Designing a minibinder for an Algoriphagus PIN domain-containing protein

The site on this PIN domain-containing protein from Algoriphagus poses a problem of mixed chemistry. Its largely helical surface sets hydrophobic side chains beside charged ones and exposed backbone, so a partner must cover the greasy parts without stranding polar groups away from water. All structures and outcomes described here are model predictions, not experimental results.

Target sequence: MKIFFDVNVVLDIAIKRTKDPGIFNKLTFALESGKIKGYVTTGLIQTVSYFLLKYLDYNKTREILTIIVPMFHFLDGDEKDILNALRMDSKDIEDAIFYQISLSNQIDAIVTSDRDFLKLSNTYLPVLTPEELVRRLD

Starting binder sequence: SFSNLEVLQRLNRQLLLFNIWYGVEDKEFQRLLKEFKEAVKKAEGGDKGDEREARRAFERLFAYFKEPLAEEHPEEYEQIKELKGMLKPQ

Modelled complex:
């Protein structure tokens, strides 16, 4: 099962932002055990890096990225994905780009905690919360 | 199926994330985790002797930490055991 990971989920894996990391622990185990294949883009990691640097120093950010980047496969988008994203009725251009890249690469689902991103969910490409994804793995 | 080096890399990342999430303060755990991290990094160069040393470093860490891990974090303990079970005999 091929899963695209949104910025917010990667941040929750990367740093302690919740009192109970149990859902994110289950996601990282699913990645590392091979139950799922996780996907991101280079641009997504640039965004993750930007947020990490707001809260951490350079060396800590490098350490964390060195741990998490190898957990994922990387997708490349192209002009067609961006143009298709711009034709979507979405307030968030980045989410629309991730959605179109996911469609082009036959991703099975997107995992996000962003309420606006979840509204893009449909039968062809489900957009799930971390909790919903974990329930499907059990 | 994962190679033994791939399993060791996955164990290392999972234990490093565990340390980040729970803030483990045990000094011997920290020393053994650092040794495992460095041994895995060296094994990525492809030498089979380095891979065997990375496996030994994991076994020392696991032997030290398995009882507190099983008691305090039983789900994470079972996850580490499942990954460890993917290691093939040498």
């Amino acid at each position: 099962m091929k899963i695209f990971f949104d910025v917010n989920v990667v941040l929750d894996i990367a740093i302690k932002r919740t009192k109970d990391p149990g859902i994110f622990n289950k996601l990282t185990f699913a990645l590392e055990s091979g139950k799922i294949k996780g996907y991101v883009t280079t641009g997504l990691i640039q965004t993750v890096s930007y947020f990490l640097l707001k809260y951490l120093d350079y060396n800590k950010t490098r350490e964390i990225l060195t741990i998490i980047v190898p957990m994922f496969h990387f997708l490349d988008g192209d002009e067609k994905d961006i143009l298709n994203a711009l034709r979507m009725d979405s307030k968030d251009i980045e989410d629309a780009i991730f959605y179109q890249i996911s469609l082009s690469n036959q991703i099975d689902a997107i995992v996000t905690s962003d309420r606006d991103f979840l509204k893009l969910s449909n039968t062809y490409l489900p957009v799930l919360t971390p909790e919903e994804l974990v329930r499907r793995l059990d | 199926s994962f190679s033994n080096l791939e399993v060791l890399q996955r164990l290392n990342r999972q234990l490093l994330l565990f340390n980040i999430w729970y803030g483990v303060e045990d000094k011997e755990f920290q020393r053994l985790l650092k040794e495992f991290k460095e041994a895995v990094k060296k094994a990525e160069g492809g030498d089979k002797g380095d891979e065997r040393e990375a496996r030994r470093a994991f076994e020392r860490l696991f032997a030290y930490f398995k009882e507190p891990l099983a008691e305090e974090h039983p789900e994470e303990y079972e996850q580490i055991k499942e990954l460890k079970g993917m290691l093939k005999p040498q």

The 90-residue binder meets the target mainly through helices 1 and 4. Each candidate makes one or more swaps in the template, the best design so far, and is compared with it.

1. M86Q replaces a methionine in binder helix 4 that rests on target S33. The swap is predicted to be deleterious, and the starting design remains the template. Glutamine only grazes S33, although binder W21 gains contact with target K16. Methionine's less polar side chain probably covers this spot better.

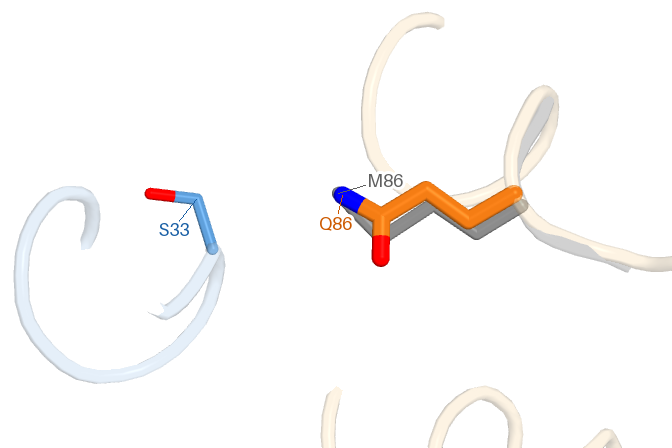
M86Q near target S33, with the old side chain in gray, the new one in orange and target residues in blue. Dashes in these pictures mark polar contacts in a single prediction; some don't hold up in repeat predictions, and the text doesn't count them.

2. Q14E puts a negative charge in helix 1, where glutamine lightly brushes target T28, F29 and E32. It is predicted to weaken binding severely and is dropped. The candidate has no reliable bound structure, so its contacts cannot be read. Repulsion from E32 and the cost of burying a charge are plausible causes.

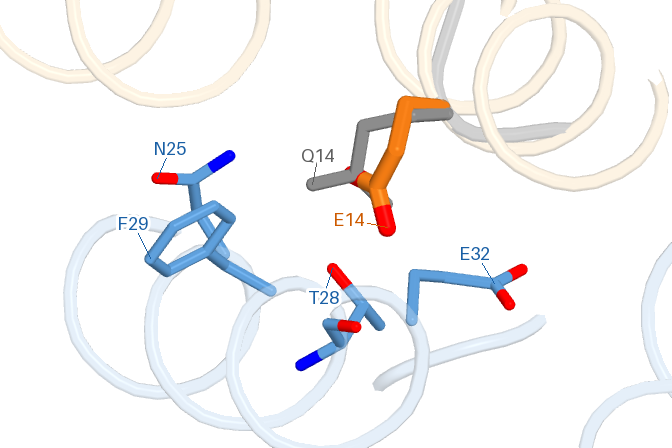
Q14E laid onto the earlier design's pose, with target N25, T28, F29 and E32.

3. Q14L changes the same loosely engaged glutamine to leucine. This candidate is superior by the score and becomes the template. Leucine settles against target E32, probably supplying nonpolar surface for the carbon stem of that side chain without challenging its charge.

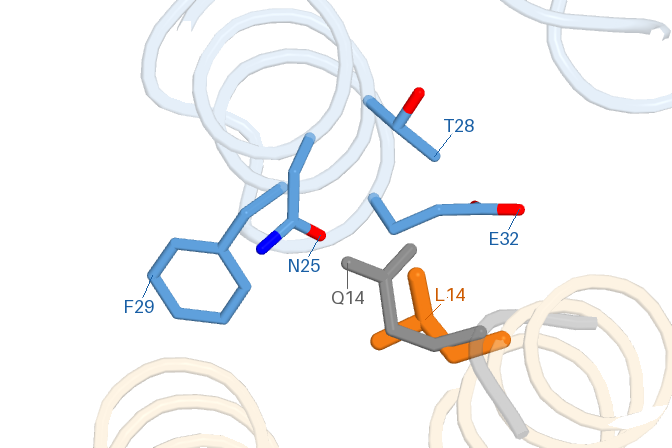
Q14L with target N25, T28, F29 and E32.

4. L83Y enlarges a helix 4 leucine that lies against target F29 and E32. The prediction is strongly deleterious, and leucine stays. Tyrosine keeps those contacts, reaches S33 and hydrogen-bonds to the backbone of E32 and S33. However, binder F2 leaves target G34, binder R10 loses its bond to the target L31 backbone, and binder R13 leaves target M71. The ring seems to make its contacts at its neighbours' expense.

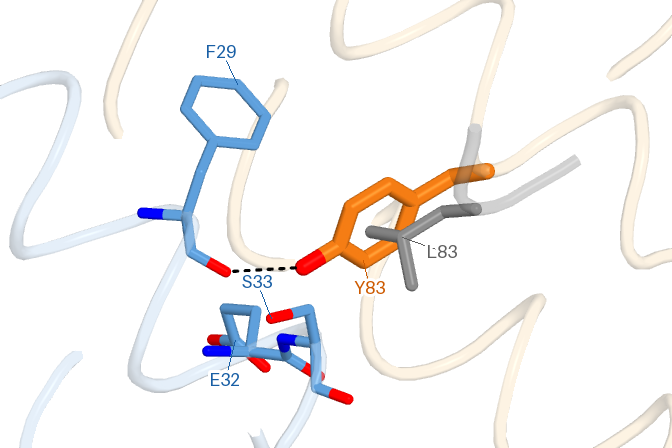
L83Y with target F29, E32 and S33.

5. E75Q removes the charge from a helix 4 glutamate that forms a salt bridge with target K26. The swap is predicted to be neutral and is not kept. Glutamine still touches K26, and binder Q79 gains a hydrogen bond to target N25. The salt bridge may be worth little, or the new bond may offset its loss.

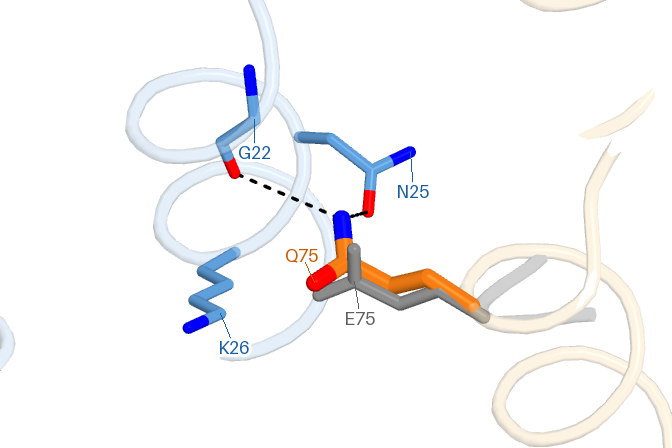
E75Q with target G22, N25 and K26.

6. I20H/K66R/P68H alters a helix 1 isoleucine that touches target I64, along with two helix 3 residues that have no lasting target contact. The combination is predicted to be beneficial, and all three swaps enter the template. H20 keeps the I64 contact and adds a hydrogen bond to the target A14 backbone, while binder L17 gains target T28. R66 and H68 stay off the interface. Histidine's ability to pack and hydrogen-bond is an attractive explanation, but removing a helical proline could also matter, and no swap is tested alone.

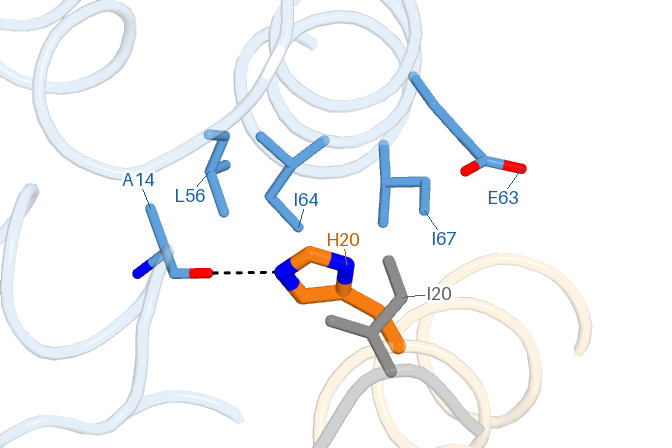
I20H with target A14, L56, E63, I64 and I67.

7. R55E/E71G/E76R changes two helix 3 residues that do not engage the target and a helix 4 glutamate that leans on target N25. The set is predicted to be harmless but no improvement, so the template stands. R76 hydrogen-bonds to target N25 and T28, and binder L14 reaches target F29. Either these gains count for little or the other swaps cancel them.

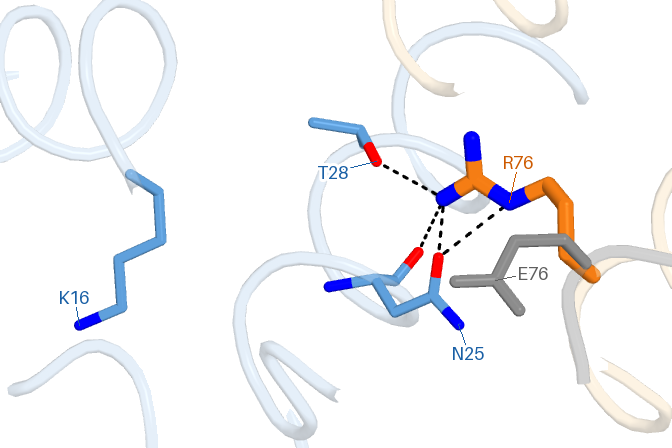
E76R with target K16, N25 and T28.

8. R55E alone reverses a helix 3 charge that has no steady partner on the target. The score is essentially unchanged, and arginine is retained. Glutamate finds no partner either, which probably explains the indifference.

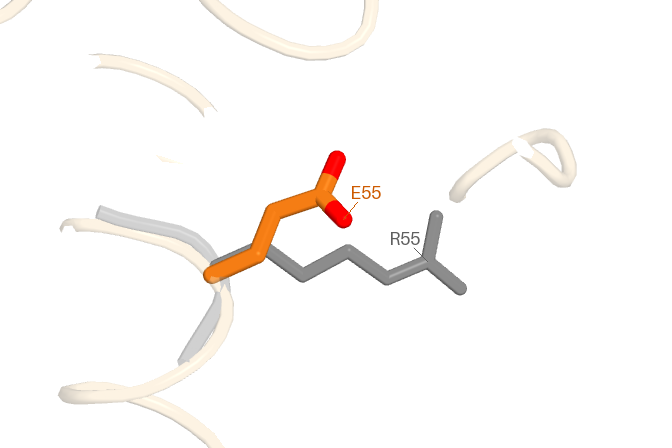
R55E, with no target residue close enough to be drawn.

9. N12L replaces a helix 1 asparagine that makes no sustained target contact. Predicted to be neutral, the swap is left out. Leucine also misses the target, and binder R13 loses target I67 at no evident cost. Added hydrophobicity apparently offers little without a surface to meet.

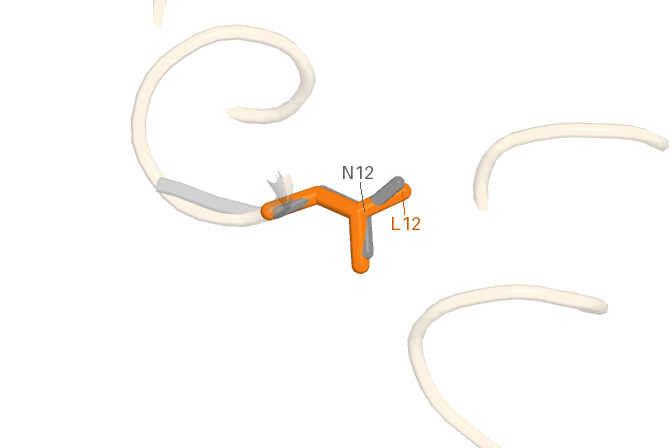
N12L, with no target residue near enough to show.

10. R10Y/W21Y/E82I alters three contacting residues. In helix 1, R10 forms a salt bridge with target E32 and hydrogen-bonds to the backbone of L31 and E32, while W21 bonds to the target I13 backbone and spreads over I13, K16, F24, N25 and T28. In helix 4, E82 touches target F29. The candidate is predicted to weaken binding greatly and is discarded. Y10 touches E32 and S33 but loses arginine's polar links, Y21 holds only I13 and K16, and I82 stays on F29. The losses at positions 10 and 21 are likely causes, though their shares cannot be separated.

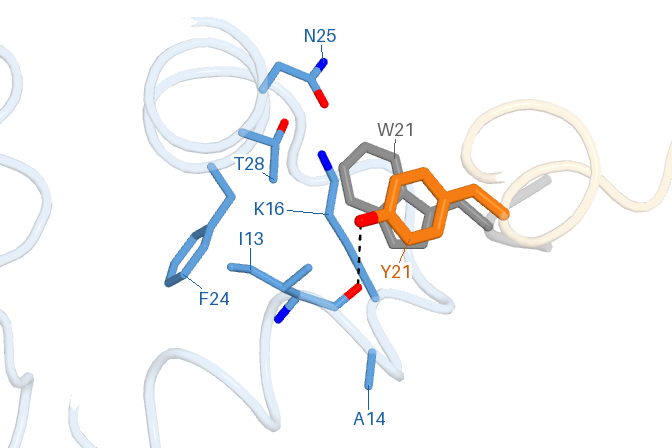
W21Y with target I13, A14, K16, F24, N25 and T28.

11. F2Q/R13Q/E76L replaces the loop phenylalanine lying on target S33 and G34, the helix 1 arginine that pairs with target E32 and reaches I67, P70 and M71, and the glutamate on target N25. It is far inferior by the score, leaving the template unchanged. Q2 hardly meets S33, Q13 keeps only an uncharged contact with E32, and L76 loses the target. Several parts of the interface thin out together, so no single swap can be blamed.

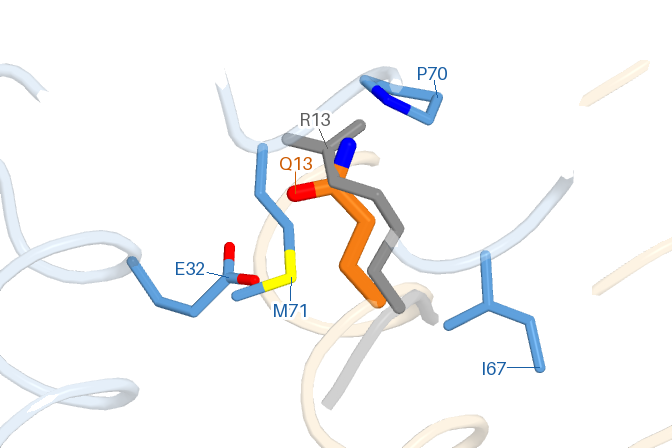
R13Q with target E32, I67, P70 and M71.

12. L14Y/E76Q/M86R changes the residues resting on target E32, N25 and S33, respectively. The set is predicted to be harmful and is not adopted. Y14 shifts to target T28 and F29, Q76 scarcely reaches N25, and R86 adds a hydrogen bond to the S33 backbone. Binder R13 loses target M71, and the bridge from binder E75 to target K26 disappears. The rearrangement may cost more than the new bond returns.

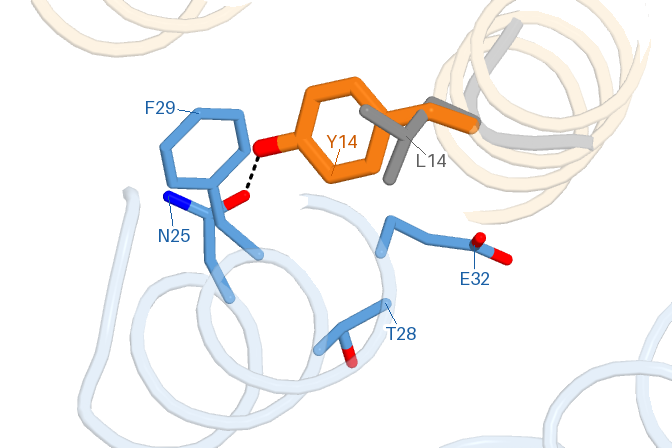
L14Y with target N25, T28, F29 and E32.

13. F2M/Q79N/L83Y replaces the ring on target S33 and G34, a helix 4 glutamine on target F29, and a leucine that now only skims target F29, E32 and S33. The predicted effect is highly deleterious, and none is kept. M2 makes faint contact with S33, and N79 remains on F29. Y83 again bonds to the E32 backbone, while binder R10 loses its salt bridge. The result fits the earlier suggestion of crowding by tyrosine, although the other swaps may contribute.

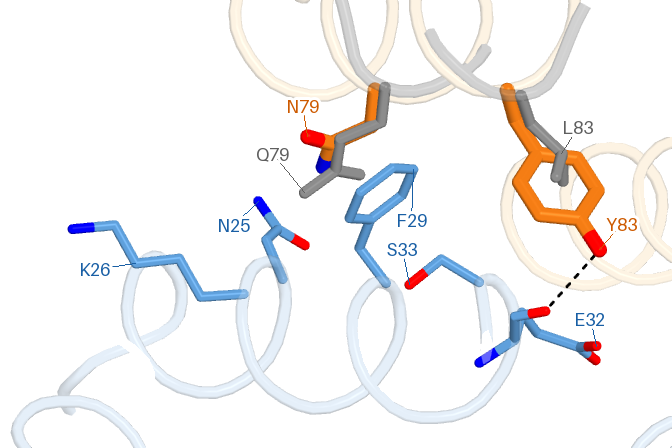
L83Y and Q79N with target N25, K26, F29, E32 and S33.

14. F2S alone removes the ring that covers target S33 and G34. It is predicted to weaken binding, so phenylalanine stays. Serine makes no lasting contact, binder R10 loses its salt bridge to target E32, and binder M86 comes off S33. The ring probably steadies this whole end of the interface.

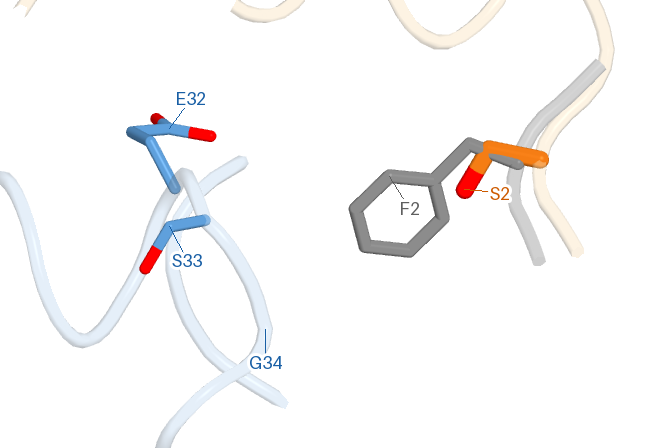
F2S with target E32, S33 and G34.

15. F2N/R13V/W21E replaces the ring on target S33 and G34, the arginine spanning target E32 to M71, and the tryptophan at target I13 and F24. The candidate is predicted to be severely harmful and is set aside. No dependable binding arrangement emerges. Shrinking three large contact residues at once plausibly leaves too little to position the binder.

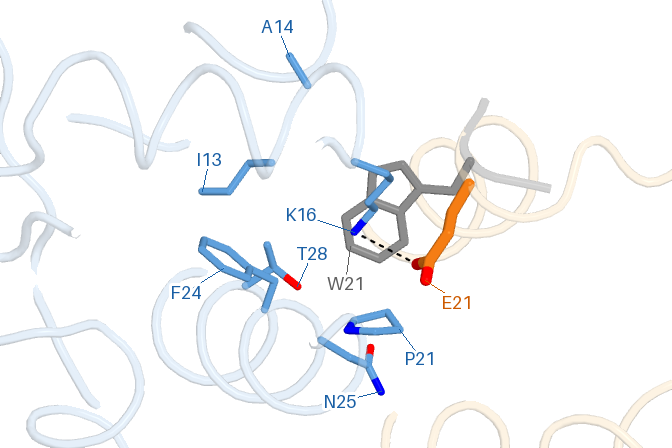
W21E with target I13, A14, K16, P21, F24, N25 and T28.

16. F2T puts a small, branched residue in place of the phenylalanine on target S33 and G34. The candidate is inferior by the score, and the template holds. Like serine, threonine fails to engage the target, and the same R10 and M86 contacts lapse. Its extra methyl group appears to be no substitute for a ring.

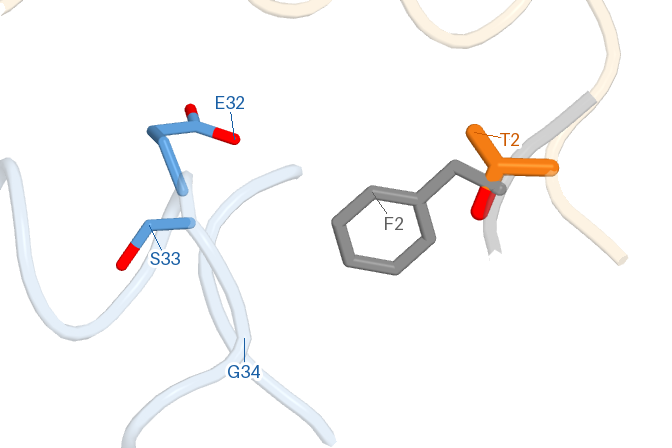
F2T with target E32, S33 and G34.

17. E76R alone reverses the charge beside target N25. It is predicted to be neutral and is not carried forward. Arginine again hydrogen-bonds to N25 and T28, and binder L14 gains target T28 and F29. Water may satisfy these polar groups about as well as arginine does.

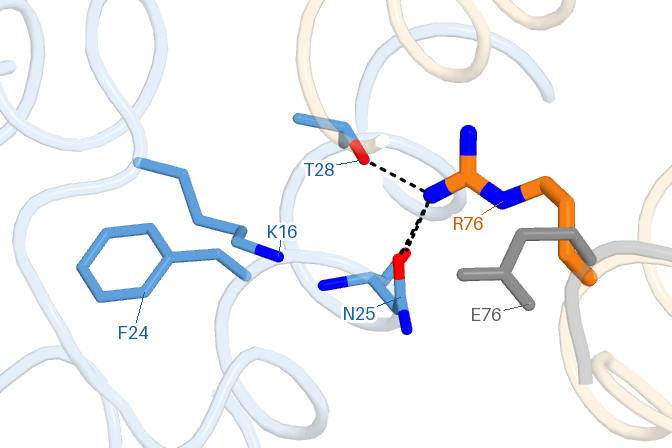
E76R with target K16, F24, N25 and T28.

The best design is candidate 6, which carries Q14L/I20H/K66R/P68H. It is superior to the start by the score, and its interface is predicted with confidence.

Final binder sequence: SFSNLEVLQRLNRLLLLFNHWYGVEDKEFQRLLKEFKEAVKKAEGGDKGDEREARRAFERLFAYFREHLAEEHPEEYEQIKELKGMLKPQ

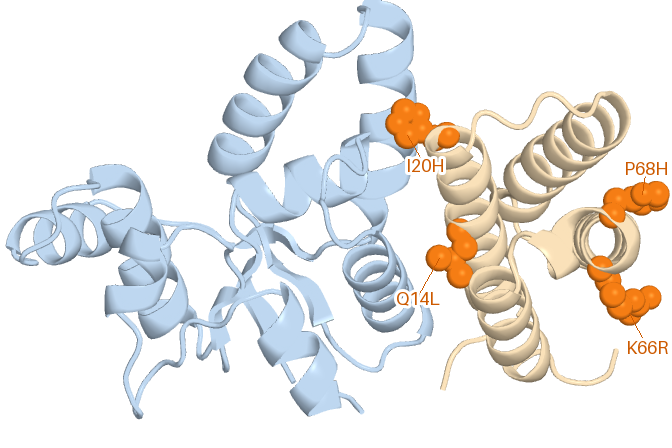
The final complex, with the target in pale blue, the binder in pale orange and the side chains that differ from the start as orange spheres.

The predictions favor a binder that surrounds target E32 with arginines at positions 10 and 13 and leucine at 14, and covers target S33 and G34 with phenylalanine at 2, helped by methionine at 86. Further along helix 1, they favor the broad ring of tryptophan at 21 over target I13 to T28, and histidine at 20 between target A14 and I64. The evidence for positions 2, 14 and 86 includes single swaps, whereas that for 10, 13, 20 and 21 comes only from combinations. Binder positions 12, 55, 75 and 76 tolerate the single changes tried. The predictions disfavor a negative charge at 14, tyrosine at 83, glutamine at 86 and small polar residues at 2, and they give no assured reward for an extra hydrogen bond, especially when neighbouring contacts are lost along with it.